Engineer: The target is the transcriptional regulator MntR.

Target sequence: MTQKTPEISSSSLVSQASEGADSTAGSQAERFESVRRAHQSEMAEDYVELIAELIVEHGEARPVEIAERLGVSQPTVTKNLARLKRDGLVIHAPYRSVFLTDEGKALAEICRKRHRIVVNFLKALGIKESIAEHDAEGIEHHVSKETLAAFESFTQSPSKP

Starting minibinder sequence: SLSSYELLRIADGYMRLYKRGVAARAAVEAGESDIPEDELYTLEELEALKRIAQYYYYLYYNQ

Modelled complex:
């Protein structure tokens, strides 16, 4: 029984595996490592996007506000912020607000643009905005750059088969 | 797209943290505080805070 996370989000996608090695490598360890990287990437994206939003809204991002917005405990936020700091995405010290590095800002902008592309595609299919916003949150972390380009192209010319 | 007010708010946020971080290091260096090293920003982090604040001030003044 090597499965520790039987409920992988909405699919068993391997988000960084455009190389084909992850799903076809055959190694159980490599597949689980790929899933863990996908979850860590999703966490990082959600955090930097929210931190950017809070800085715009309030001039700072406080850990307690991050916990409230994401619906997680403050110890969870503390652990995740430490990881984001090690990864070079945030500037943070105990008892202080959180700010983004240049790399964190770049990631937040990528996430925001991707979110808009997915939402606009869903709306072009006829999905109303509130549902498109909700569904985009569930799938956007798992779409490839190729798929996003296709979504964007379709939205600009939806009548073209 | 960020408004003028939002650009200034972001810049002021980064600059405020920079100034507080510099003051905290100065106080420890002077023996006036015993803040642990892991609660201080590194010099690299301080430089990043200042540079990013200056970038947003630049955007604010050049729009």
């Amino acid at each position: 029984m090597t499965q520790k996370t039987p409920e992988i989000s909405s699919s068993s996608l391997v988000s960084q595996a455009s190389e084909g090695a992850d799903s076809t490598a055959g190694s159980q360890a490599e597949r689980f490592e790929s899933v863990r990287r996908a979850h860590q990437s999703e966490m990082a994206e959600d955090y930097v996007e929210l931190i950017a939003e809070l800085i715009v809204e309030h001039g700072e991002a406080r850990p307690v506000e991050i916990a409230e917005r994401l619906g997680v405990s403050q110890p969870t936020v503390t652990k995740n912020l430490a990881r984001l700091k090690r990864d070079g995405l945030v500037i943070h010290a105990p008892y202080r607000s959180v700010f983004l590095t240049d790399e964190g800002k770049a990631l937040a902008e990528i996430c925001r643009k991707r979110h808009r592309i997915v939402v606009n595609f869903l709306k072009a299919l006829g999905i109303k905005e509130s549902i498109a916003e909700h569904d985009a949150e569930g799938i956007e972390h798992h779409v490839s750059k190729e798929t996003l380009a296709a979504f964007e192209s379709f939205t600009q010319s939806p009548s073209k088969p | 797209s960020l408004s003028s007010y939002e650009l200034l708010r972001i810049a002021d946020g980064y600059m405020r943290l920079y100034k507080r971080g510099v003051a905290a290091r100065a106080a420890v260096e002077a023996g006036e505080s015993d803040i642990p090293e892991d609660e201080l920003y590194t010099l690299e982090e301080l430089e990043a805070l200042k540079r990013i604040a200056q970038y947003y001030y630049y955007l604010y003044y050049n729009q």

Analyst: All structures and binding outcomes here come from a prediction model and are not measured.

Engineer: The first step is p.Arg51Ala, in the binder's second helix. How does it compare with the start?

Analyst: It ranks far worse. Arg51 forms a salt bridge with Asp102 on a target helix, and with alanine there the model cannot place the binder reliably. Alanine has neither the reach nor the positive charge to pair with an aspartate, which probably explains the drop.

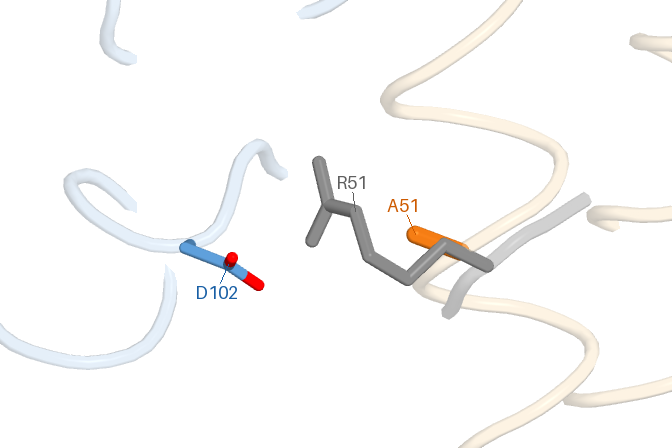
Close-up of p.Arg51Ala, with the old side chain in gray, the new one in orange and target Asp102 in blue. Dashes in these pictures mark polar contacts in a single prediction; a bond that most other predictions lack is treated as absent in the text.

Engineer: What does p.Glu6Thr do, in the first helix?

Analyst: By the model, that variant is far less likely to bind. Glu6 rests against target Val56, presumably using the carbon stretch of its side chain, while the threonine variant has no dependable pose. Threonine is shorter, branches close to the backbone and suits helices less well, so both reach and helix stability may suffer.

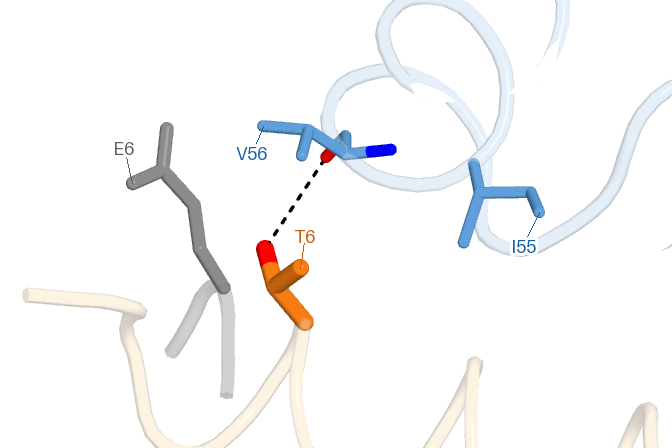
The p.Glu6Thr site beside target Ile55 and Val56.

Engineer: Further along that helix, how does p.Tyr14Arg fare?

Analyst: It ranks far below the start. Tyr14 lies against target Phe99 and hydrogen-bonds to the backbone of target Leu100. With arginine, the binder's placement becomes uncertain. Arginine can donate hydrogen bonds too, but a flexible, charged chain seems a poor substitute for a ring that covers a nonpolar surface while holding its hydroxyl in position.

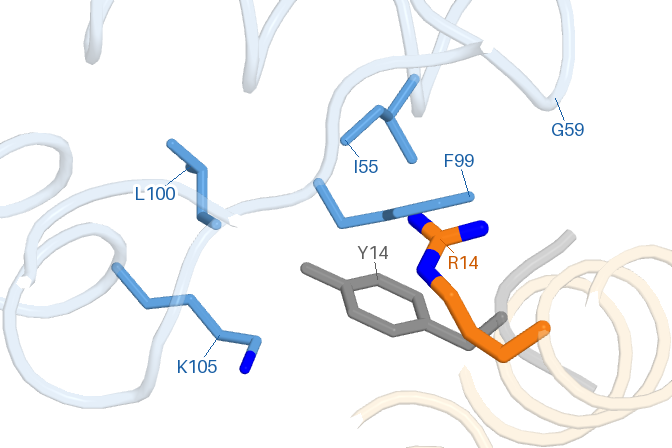
The mutation p.Tyr14Arg among target Ile55, Gly59, Phe99, Leu100 and Lys105.

Engineer: And p.Ile52Leu, which exchanges one isomer for another in the second helix?

Analyst: Binding is predicted to be much less likely. Ile52 sits against target Thr101 and Asp102, and the leucine variant yields no trustworthy arrangement to compare with that. Both side chains are hydrophobic and about the same size, so I infer that the position of the branch matters to the fit.

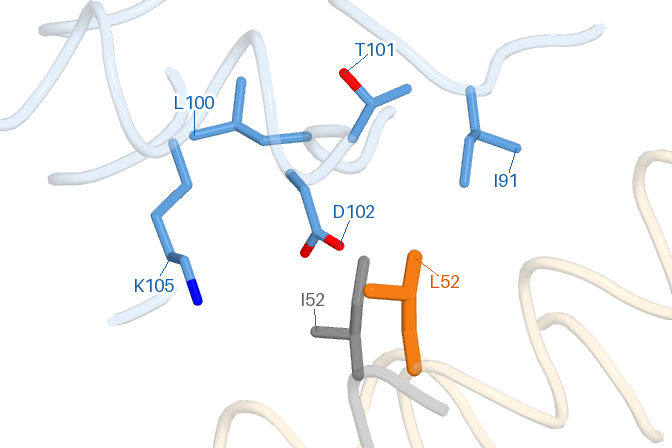
A view of p.Ile52Leu with target Ile91, Leu100, Thr101, Asp102 and Lys105.

Engineer: In the loop between the binder's helices, what comes of p.Glu39Asp?

Analyst: The design ranks much worse. Glu39 leans on Pro94 and Tyr95 in a target loop, whereas aspartate leaves the complex poorly defined. The negative charge is preserved and the chain is one carbon shorter, which suggests that this position needs the length to reach those rings.

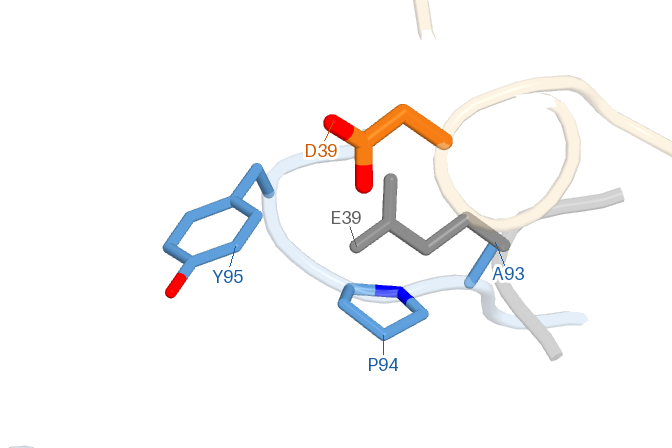
Target Ala93, Pro94 and Tyr95 around the binder's p.Glu39Asp.

Engineer: How about p.Ala27Arg, in the first helix?

Analyst: It is far less likely to bind, according to the model. Ala27 has no consistent contact with the target, yet the arginine variant cannot be positioned with confidence. The contacts do not explain this result.

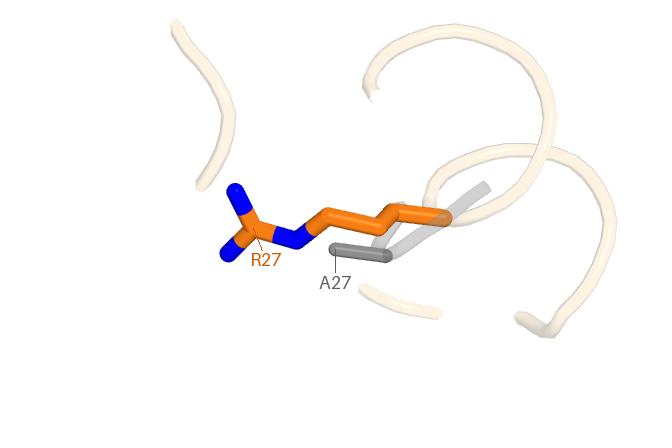
The p.Ala27Arg site, with no target residue near enough to draw.

Engineer: What happens with p.Arg16His, in the same helix?

Analyst: This step also ranks far worse. Arg16 only grazes target Gly59 and Glu60, and the model is unsure where the histidine variant sits. Histidine is shorter and mostly uncharged at neutral pH, so an attraction to Glu60 may be lost, though such faint contact is thin evidence.

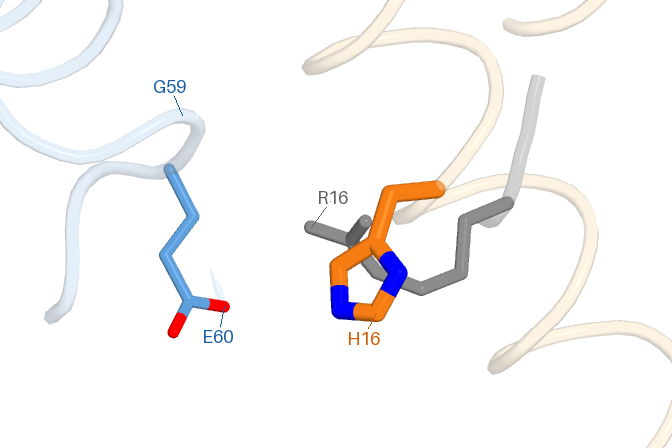
The mutation p.Arg16His next to target Gly59 and Glu60.

Engineer: About a turn earlier, p.Gly13Tyr adds an aromatic side chain. What is the outcome?

Analyst: The model makes it much less likely to bind. Gly13 just brushes target Gly59 and Phe99, and no clear binding geometry emerges with tyrosine. Glycine's small size may be what lets this helix approach the target, in which case a bulky ring would hold the surfaces apart.

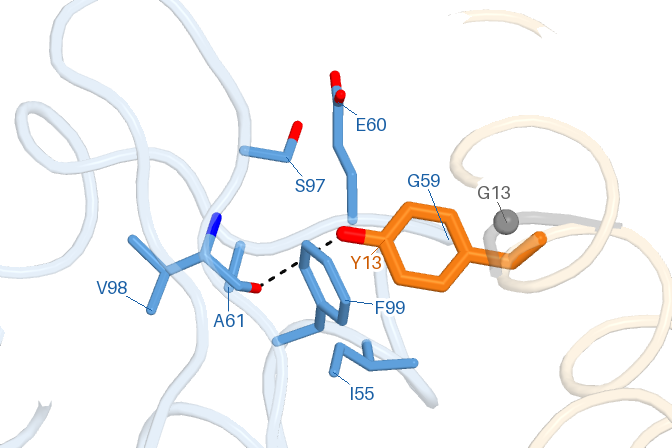
A view of p.Gly13Tyr with target Ile55, Gly59, Glu60, Ala61, Ser97, Val98 and Phe99.

Engineer: Back in the binder's loop, where does p.Tyr41Gln rank?

Analyst: Far below the start. Tyr41 spreads across target Ile91, His92, Ala93 and Arg96, while the glutamine variant's contacts cannot be read reliably. Glutamine can still form hydrogen bonds, but it lacks the broad, flat face that appears to suit this target loop.

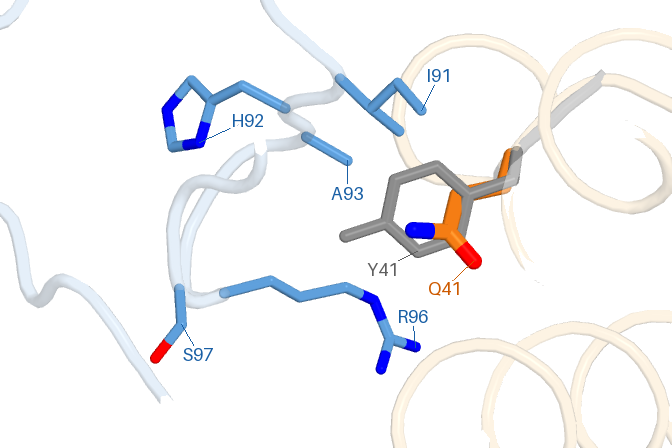
The p.Tyr41Gln variant laid onto the earlier design's pose, with target Ile91, His92, Ala93, Arg96 and Ser97.

Engineer: And p.Asp38Trp, in the same binder loop?

Analyst: It ranks much worse, so the start is still the running best. Asp38 makes only glancing contact with target Ala93 and Pro94, and tryptophan gives no convincing complex. Tryptophan can stack on proline, but here its bulk may crowd the edge of the interface or alter the binder's loop.

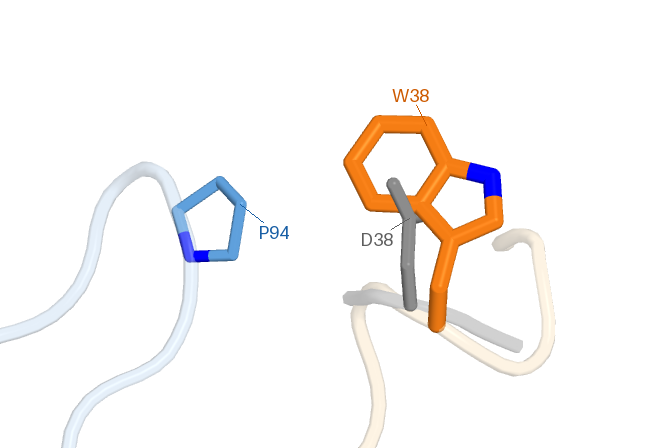
The p.Asp38Trp variant superimposed on the earlier design's pose, near target Pro94.

Engineer: What does p.Tyr55Glu do, in the second helix?

Analyst: It ranks better and becomes the running best. The binder's Tyr55 hardly reaches target Lys105, whereas glutamate forms a salt bridge with it. The new carboxylate also lies close to target Asp102, a like charge. The attraction to the lysine apparently outweighs that repulsion.

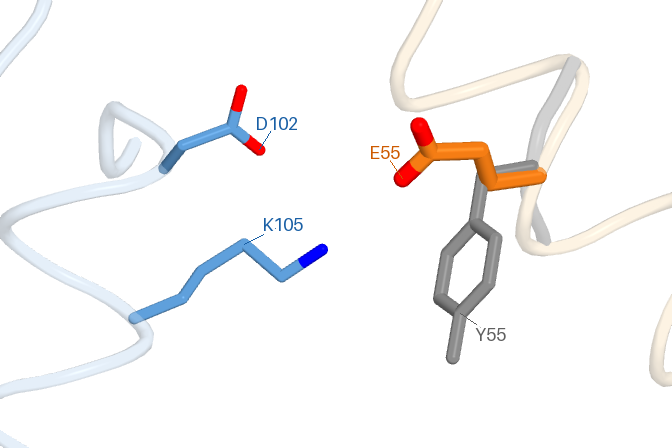
The mutation p.Tyr55Glu with target Asp102 and Lys105.

Engineer: With Glu55 carried forward, how does p.Arg51Gly fare?

Analyst: By the model, it is far less likely to bind than the running best. Glycine removes the side chain that bridges to target Asp102, and the binder's position becomes doubtful. Glycine may also loosen the helix, but helix-friendly alanine does badly here too, so the lost charge pair is the likelier common cause.

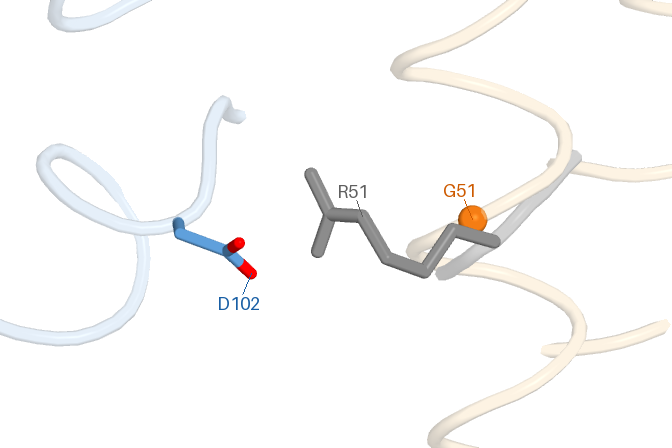
Target Asp102 beside the binder's p.Arg51Gly.

Engineer: What about p.Tyr41Asp, in the loop?

Analyst: That ranks far worse than the running best. The ring lying across target Ile91, His92, Ala93 and Arg96 is gone, and the model offers no reliable replacement for those contacts. Aspartate could in principle attract Arg96, but this result and the glutamine one both point to a need for a large packing surface.

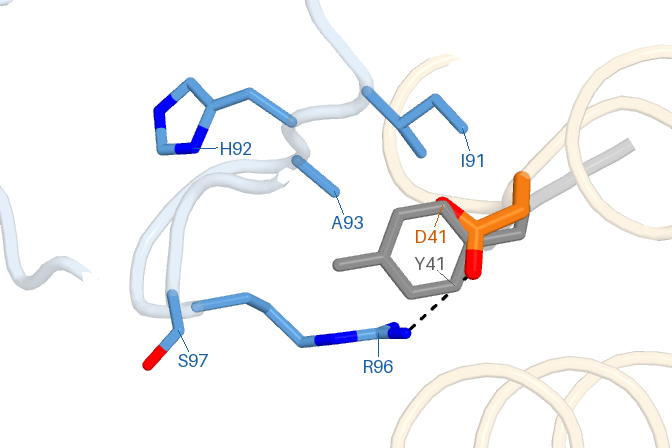
A view of p.Tyr41Asp with target Ile91, His92, Ala93, Arg96 and Ser97.

Engineer: In the second helix, what is the result of p.Leu49Glu?

Analyst: Binding becomes much less likely in the prediction. In the running best, Leu49 nestles against target Ile91 and Phe99; with glutamate, the pose is unresolved. Both partners are nonpolar, so a carboxylate would probably have to shed water without gaining a compensating interaction.

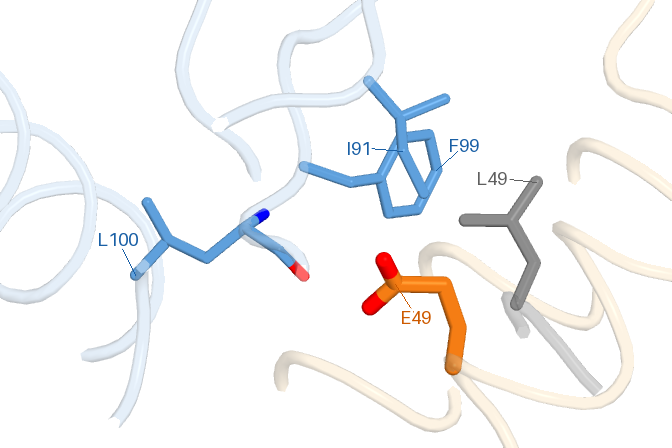
The p.Leu49Glu site with target Ile91, Phe99 and Leu100.

Engineer: And p.Tyr5Glu, near the beginning of the first helix?

Analyst: This variant ranks better, so Glu5 joins Glu55 in the running best. Neither tyrosine nor glutamate keeps a steady contact with the target here, so the contacts leave the gain unexplained. Glutamate often suits the amino end of a helix, but that is only a possible reason.

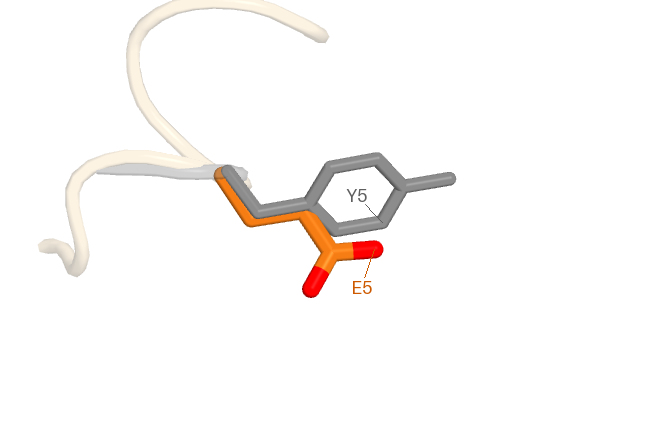
The mutation p.Tyr5Glu, with no target residue close enough to show.

Engineer: On that background, what comes of p.Leu17Ala, also in the first helix?

Analyst: The design is more likely to bind, by the model, and the mutation is kept. Alanine still touches target Phe99, as leucine does, but other contacts shift. Binder Tyr14 now also meets target Ile55, binder Glu39 gains a backbone hydrogen bond to target Arg96, and binder Tyr41 hydrogen-bonds to the backbone of target Ser97. Binder Ile52 loses its contact with target Asp102. The smaller side chain may let the first helix and the loop settle more snugly onto the target.

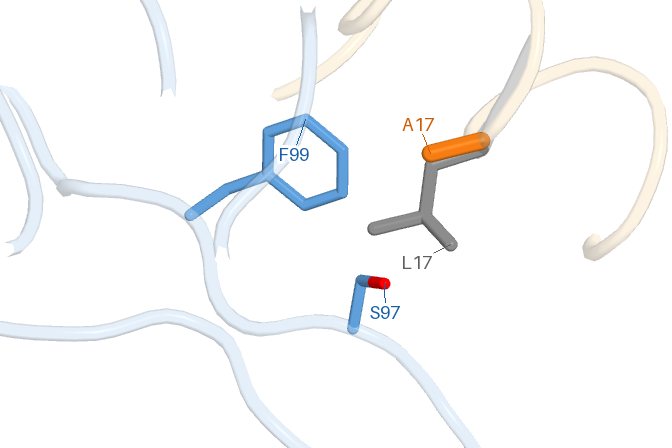
Target Ser97 and Phe99 beside the binder's p.Leu17Ala.

Engineer: Which design is the best overall?

Analyst: The one combining p.Tyr5Glu, p.Leu17Ala and p.Tyr55Glu. It ranks far better than the start, and its interface is predicted with confidence.

Its sequence: SLSSEELLRIADGYMRAYKRGVAARAAVEAGESDIPEDELYTLEELEALKRIAQEYYYLYYNQ

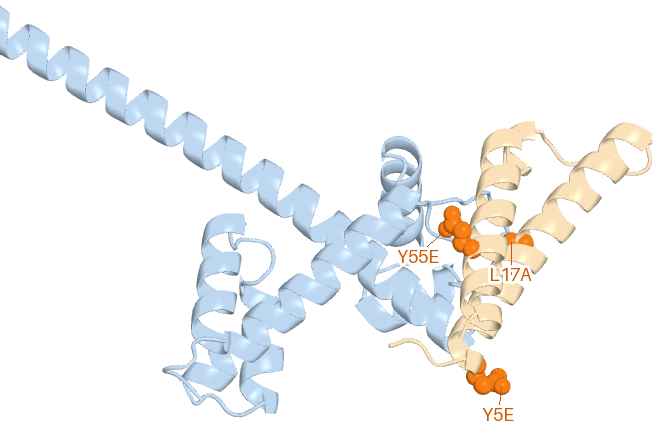
The whole final complex, with the target in pale blue, the binder in pale orange and the side chains that differ from the start as orange spheres.

Engineer: What does this target want from a binder?

Analyst: The predictions favor aromatic and nonpolar side chains against the target loop that holds Ile91 and Phe99. On the binder, that means tyrosines at 14 and 41, which combine packing with hydrogen bonds to the target backbone, and leucine at 49. Small residues are preferred near target Phe99 at binder positions 13 and 17: glycine over tyrosine, and alanine over leucine.

Around that patch, they favor complementary charges, with binder Arg51 facing target Asp102 and binder Glu55 facing target Lys105. Binder Glu45 also pairs with target Lys85, and binder Leu2, Arg9 and Ile10 meet the target helix around Val56, though no mutation tests these. Shape appears to count as well, since the binder does better with glutamate at 6 and 39 and isoleucine at 52 than with the alternatives tried. Away from the contacts, Glu5 and Ala27 are preferred for unclear reasons.

By the model, the changes to avoid in the binder are removing Arg51, trading the rings at 14 and 41 for polar chains, putting an acid at 49, shortening the side chains at 16 or 39, and adding large rings at 13 or 38.